Q: The target is a ferroxidase from Neoptera, possibly a single domain of it: MTVLFKFGFRTIDKLTFNNLCAETLDSLSEYFEELIESTPHLKNADVTYSDGVLTVYFGQKYGTYVINRQTPNLQIWLSSPISGPKRYDFLCGTWVYKHDKTTLHSLLDIEIREIANREVDFEEKCSHAKMKV

The starting design is a 92-residue minibinder: MTLAEEVAAYRETAQIKADIIGRFMERNAGKGLTPGESEDVAARLKGLIAEYQALKRGRSEVPRSYWEPLRDLSPDELLARLRELLDADADQ

Here is the predicted structure of the unmutated complex.
Amino acid sequence: MTVLFKFGFRTIDKLTFNNLCAETLDSLSEYFEELIESTPHLKNADVTYSDGVLTVYFGQKYGTYVINRQTPNLQIWLSSPISGPKRYDFLCGTWVYKHDKTTLHSLLDIEIREIANREVDFEEKCSHAKMKV
Amino acid sequence: MTLAEEVAAYRETAQIKADIIGRFMERNAGKGLTPGESEDVAARLKGLIAEYQALKRGRSEVPRSYWEPLRDLSPDELLARLRELLDADADQ
Repeated sequence: MTVLFKFGFRTIDKLTFNNLCAETLDSLSEYFEELIESTPHLKNADVTYSDGVLTVYFGQKYGTYVINRQTPNLQIWLSSPISGPKRYDFLCGTWVYKHDKTTLHSLLDIEIREIANREVDFEEKCSHAKMKV
Repeated sequence: MTLAEEVAAYRETAQIKADIIGRFMERNAGKGLTPGESEDVAARLKGLIAEYQALKRGRSEVPRSYWEPLRDLSPDELLARLRELLDADADQ
């Protein structure tokens, strides 16, 4: 039940998790929409966000991303056609991948920059995107 | 939302995820997956299979017995099984 934390944070409850996750997915959806609108070669791209599932279709060439709430695990789950499935925990103010301590938003910055062939900045533009010191 | 609607929505998302994972595995067919990648792929595919089977039967939790047949399957075997399961329900 109670989990002792390192680095000064505590296990969040499901209501708090759902709120943080919703804010995160909302801001991701908004930024993906902005990028698609401003990137001519992604004209067939589409963003769908409903019931904790954010789906971003980048056309046949680049494929589809799914980013979804997984409340039972208190995680955000990423399905990336480039780097595969990853599960992120909310740690130190952002969504962290346990295997290498990188963040969801840092991975998106790397991968979406290649797809959009332009500067992107999920870490600056999205909610809950930066690790707190 | 009815059970049938919930199953259909889950199936739709699961199909998208299966295609994403398939594309990722195809990209890496030559070099193979790292141990971490293989772990993450296997876990995601097992979850999709077991959760979908449980949902179709109206269960709120996945029975432990649903995991046993999947334990030692490779990522390729898991993906094939997931696709077979989803295809069986196509157009239903």

Where do they meet?

A: The binder's first helix lies against target strand residues Thr64, Val66 and Asn68 and the Ser80 to Gly84 loop. Its second helix faces target Trp77, Pro85 and Arg87. All structures and outcomes here are computed, with no experimental confirmation.

Q: What do Ile20His, Arg23Val and Glu39Arg do to the binder?

A: The modelled interface deteriorates sharply against the starting design, our reference. Binder Ile20 sat against target Thr64, Val66 and Ser79 to Pro81, Arg23 hydrogen-bonded to the target backbone, and Glu39 grazed target His99. Polar histidine may suit that patch poorly, but the variant has no reliable pose to inspect.

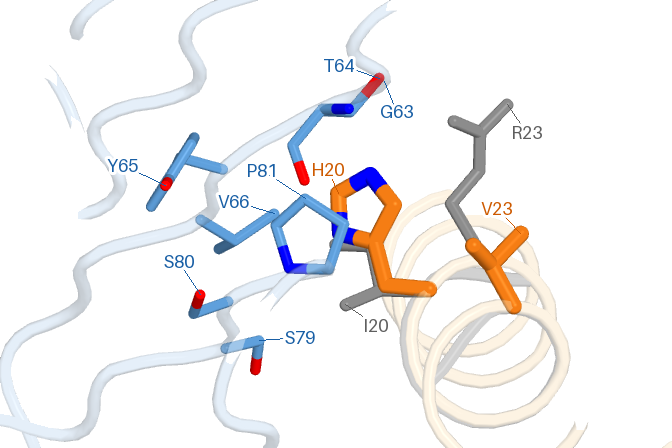
Ile20His and Arg23Val overlaid on the reference pose near Thr64, Val66 and Pro81, with old side chains gray, new ones orange and target residues blue. Dashes in these pictures mark polar contacts in a single prediction; the description keeps to bonds found in a majority of the models.

Q: And Lys17Ala with Arg27Lys?

A: The predicted effect is strongly negative, and the binder's placement becomes uncertain. Alanine cannot keep the hydrogen bond from binder Lys17 to target Asn68, while Arg27 only brushed target Pro81 and Ile82. Either first-helix substitution could be responsible.

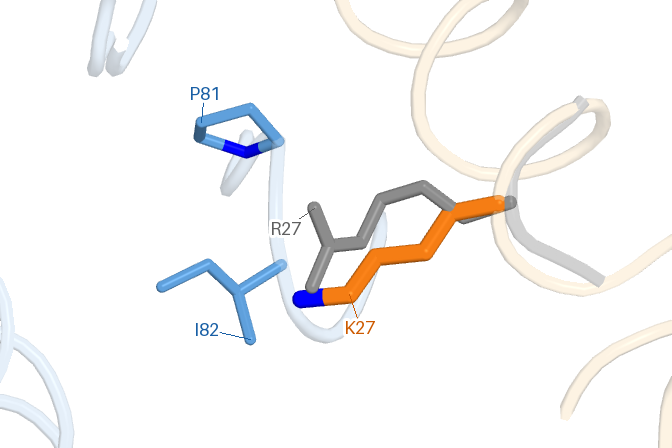
Arg27Lys on the reference pose, beside target Pro81 and Ile82.

Q: What about Arg23Trp and Val41Phe?

A: This variant underperforms badly in silico, with no dependable pose. Binder Arg23 bonded to the backbone of target Gln60 and Lys61, and Val41 rested on target Pro85. The bulky rings may not fit there.

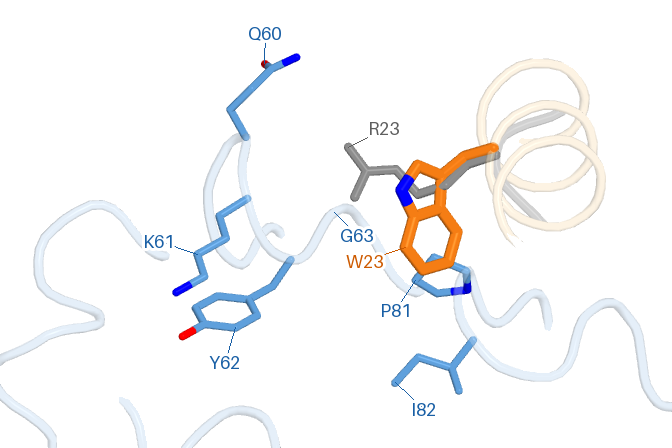
Arg23Trp on the reference pose, near target Gln60, Lys61 and Pro81.

Q: How do Ile20Val and Val41Ala fare?

A: The modelled interface deteriorates greatly, and no clear docking emerges. Both substitutions trim hydrophobic side chains, one by target Val66 and the other by Pro85, which plausibly loosens the packing of both helices.

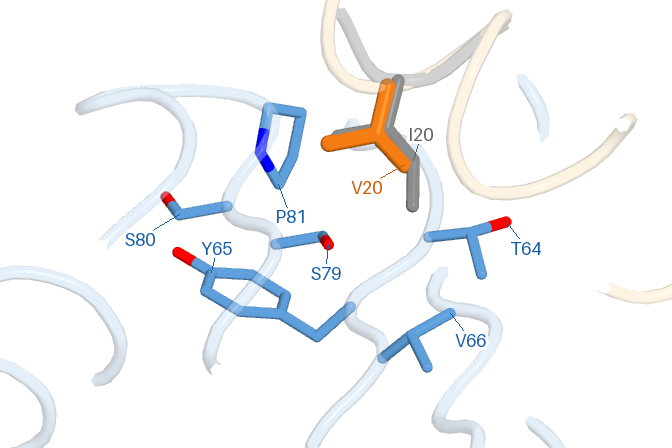
Ile20Val on the reference pose, by target Thr64, Val66 and Ser79.

Q: What happens with Arg23Val and Phe24Leu?

A: They have a large negative predicted effect, leaving the pose unresolved. Binder Phe24 covered target Ile82 through Pro85. Leucine is hydrophobic but lacks that flat ring, and valine cannot supply arginine's hydrogen bonds, so both losses may count.

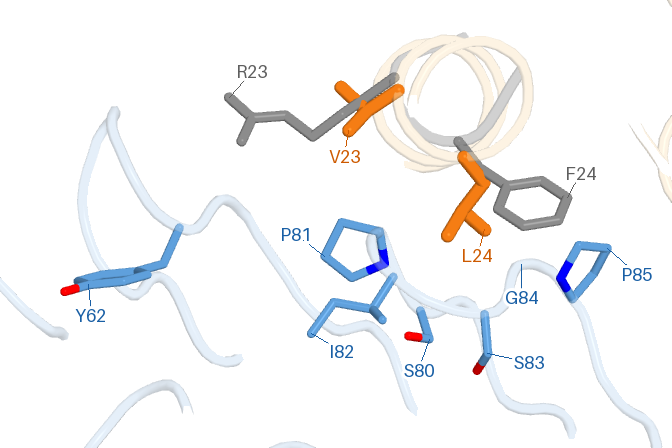
Phe24Leu and Arg23Val on the reference pose, along target Pro81 to Pro85.

Q: And Arg23Asn with Phe24Asn?

A: The pair underperforms severely in silico, again without a credible pose. Short, polar asparagine probably replaces neither arginine's reach to the target backbone nor phenylalanine's cover over the loop.

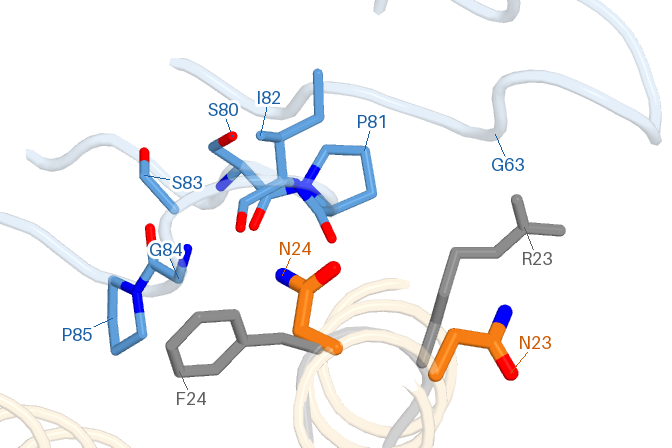
Phe24Asn and Arg23Asn on the reference pose, near target Gly63 and Pro81 to Pro85.

Q: What of Ile16Phe and Ala43Glu?

A: The modelled interface deteriorates steeply. Binder Ile16 leaned on target Thr64, and Ala43 hardly reached target Arg87. Glutamate beside arginine looks reasonable, and phenylalanine might crowd its spot, but with no trustworthy pose the cause stays open.

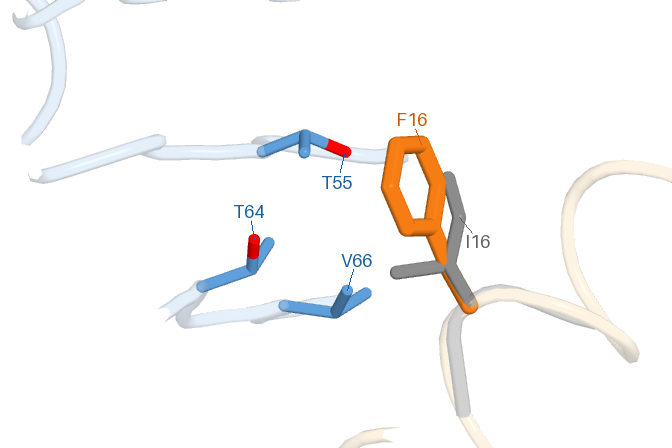
Ile16Phe on the reference pose, by target Thr55, Thr64 and Val66.

Q: How about Ile20Leu, Arg23Ser and Phe24Ile?

A: The predicted effect is heavily negative, and the binder cannot be placed reliably. Its positions 20 and 24 stay hydrophobic, so shape may matter along the target loop, although the loss of Arg23 confounds that reading.

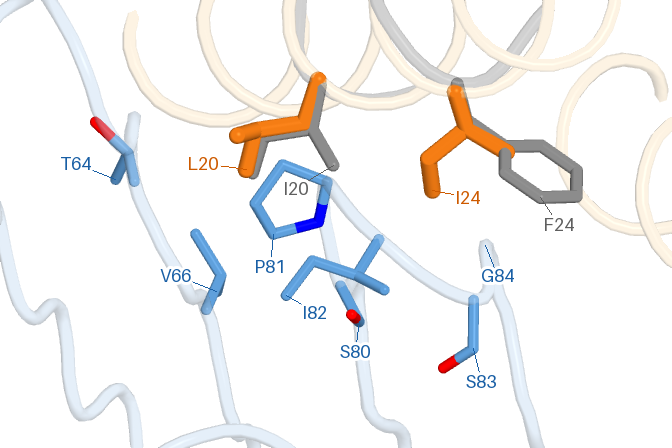
Ile20Leu and Phe24Ile on the reference pose, near target Val66 and Ser80 to Gly84.

Q: What follows from Lys17Arg, Glu39Gln and Arg44Glu?

A: The variant underperforms in silico. Binder Arg17 keeps the bond to target Asn68, and Gln39 makes no lasting contact. Glu44 still meets target Ser79 and Pro85, but gives up arginine's packing on Trp77 and its bonds to the Leu78 and Lys86 backbone, a likely cost.

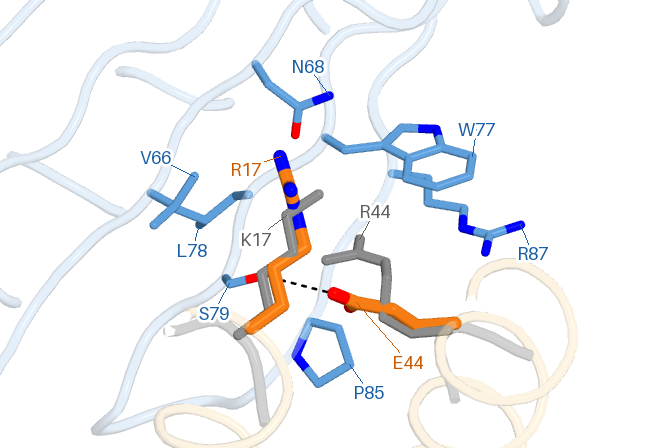
Arg44Glu and Lys17Arg with target Asn68, Trp77, Ser79 and Pro85.

Q: And Lys17Arg with Ala43Gln and Arg44Tyr?

A: The modelled interface improves greatly, and this becomes the reference. Binder Arg17 adds contact with target Val66, and Gln43 lies against target Arg87. Tyr44 drops the backbone bonds but holds target Trp77, Pro85 and Ser79. A ring plausibly suits tryptophan and proline neighbours, though the three substitutions share the credit.

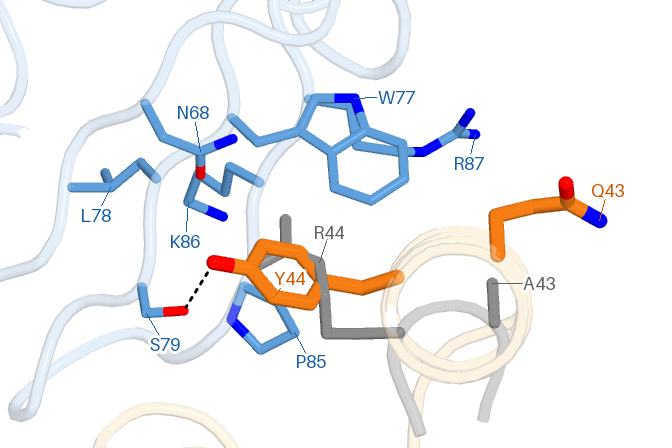
Arg44Tyr and Ala43Gln with target Trp77, Ser79, Pro85 and Arg87.

Q: What do Ile21Tyr, Gly36Asn and Glu51Thr bring?

A: A strongly negative predicted effect. Binder Tyr21 keeps isoleucine's contact with target Pro85 and adds Gly84 and a bond to Ser79, while Asn36 stays peripheral. Thr51 loses the bond to target Gln70. Elsewhere, binder Ile20 gains packing, but Arg27 loses its bonds to the target loop and Glu39 its salt bridge with target Arg87, suggesting that the binder shifts.

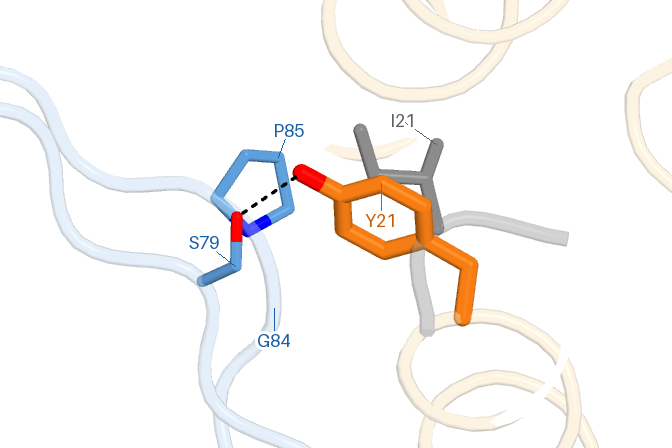
Ile21Tyr with target Ser79, Gly84 and Pro85.

Q: How do Phe24Asn, Arg27Lys and Asp40Glu compare?

A: They underperform by a wide margin in silico, with no settled pose. In the reference, binder Phe24 covers target Ser83 to Pro85, Arg27 bonds to the backbone of target Pro81 and Ile82, and Asp40 pairs with target Arg87 and Tyr97. Charges are preserved, so the missing ring or altered reach may be to blame.

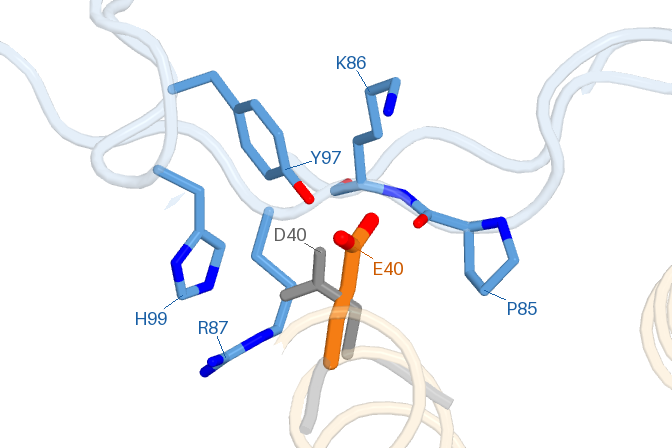
Asp40Glu on the reference pose, near target Pro85, Arg87 and Tyr97.

Q: What about Arg17Ala and Tyr44Phe?

A: The predicted effect is about neutral, so the reference stays. Binder Ala17 lets go of target Val66 and Asn68, while Ile16 picks up Val66. Phe44 loses the bond to target Ser79 but adds packing on Leu78, Lys86 and Arg87, which may compensate.

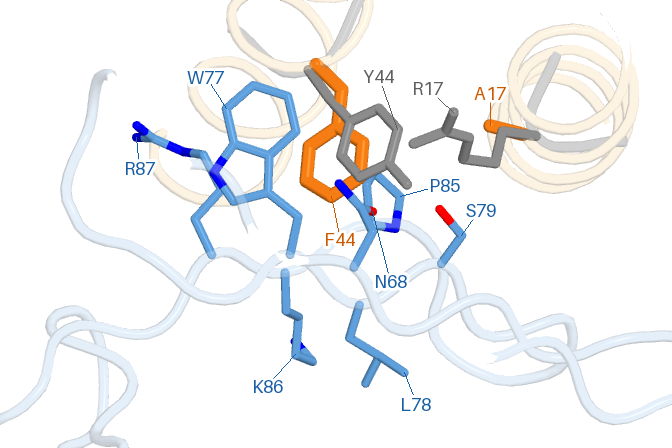
Tyr44Phe and Arg17Ala with target Asn68, Trp77, Ser79 and Pro85.

Q: And Arg17Gln with Gly47Ala?

A: This variant outperforms the reference in silico and replaces it. Binder Gln17 retains target Val66 and Asn68 and adds a hydrogen bond to Ser79, as befits an amide that can both donate and accept. Ala47 rests on target Trp77, which glycine scarcely reached, and Tyr44 gains a bond to the target's Leu78 backbone. Either substitution may drive the gain.

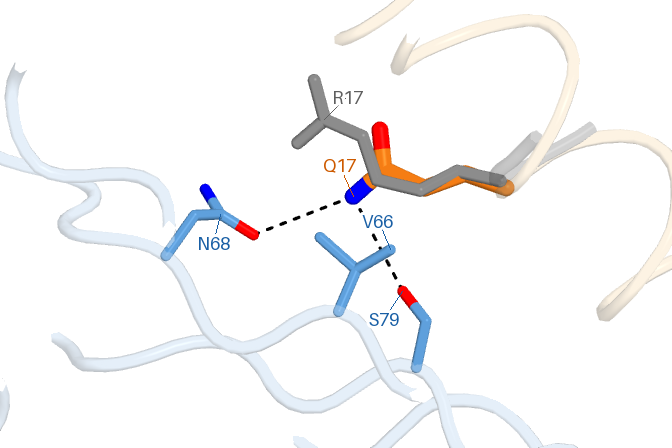
Arg17Gln with target Val66, Asn68 and Ser79.

Q: What happens with Tyr44Glu and Glu51Ile?

A: The modelled interface deteriorates. Binder Glu44 keeps target Trp77, Pro85 and a bond to Ser79, but loses Arg87 and the backbone bonds. Nonpolar Ile51 cannot hydrogen-bond to target Gln70. Both losses could contribute.

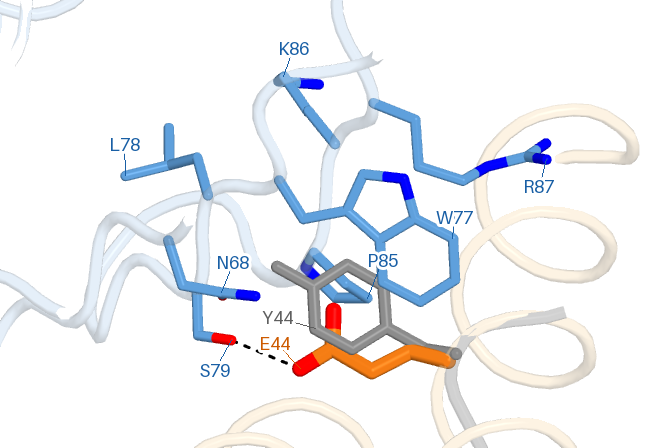
Tyr44Glu with target Trp77, Leu78, Ser79 and Arg87.

Q: And Ile16Asn, Tyr44Phe and Glu51Tyr?

A: The variant performs about level in silico and is not kept. Binder Asn16 only skims target Thr64, and Tyr51 trades the bond to target Gln70 for packing on Pro72. Phe44 again spreads across target Trp77, Leu78 and Pro85 to Arg87, perhaps offsetting its lost hydrogen bonds.

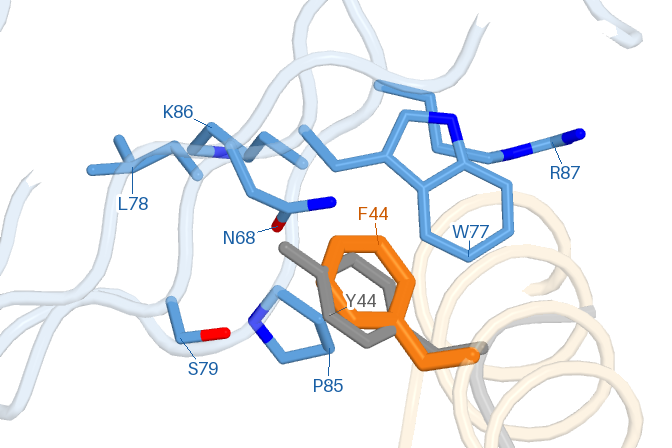
Tyr44Phe with target Trp77, Leu78, Pro85 and Arg87.

Q: Which design comes out best overall?

A: The one carrying Lys17Gln, Ala43Gln, Arg44Tyr and Gly47Ala, which far outperforms the start in silico and has a confidently predicted interface: MTLAEEVAAYRETAQIQADIIGRFMERNAGKGLTPGESEDVAQYLKALIAEYQALKRGRSEVPRSYWEPLRDLSPDELLARLRELLDADADQ

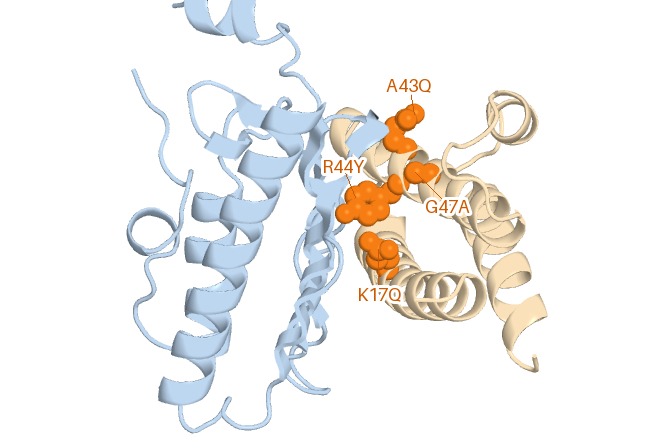
The final complex, with the target pale blue, the binder pale orange and side chains that differ from the start as orange spheres.

Q: What does this target want from a binder?

A: The predictions favor an aromatic ring at binder position 44, against target Trp77 and Pro85, with Gln43 on target Arg87 and a small Ala47 on Trp77. At position 17 they favor glutamine bridging target Asn68 and Ser79, though alanine is tolerated alongside Phe44.

They also favor keeping the binder's hydrophobic Ile20, Ile21, Phe24 and Val41 along target Ser79 to Pro85, Arg27 at the loop backbone, and acidic Glu39 and Asp40 by target Arg87. They disfavor glutamate at 44 and variants that reshape that hydrophobic group. Since every substitution comes with others, these single-position preferences remain inferences.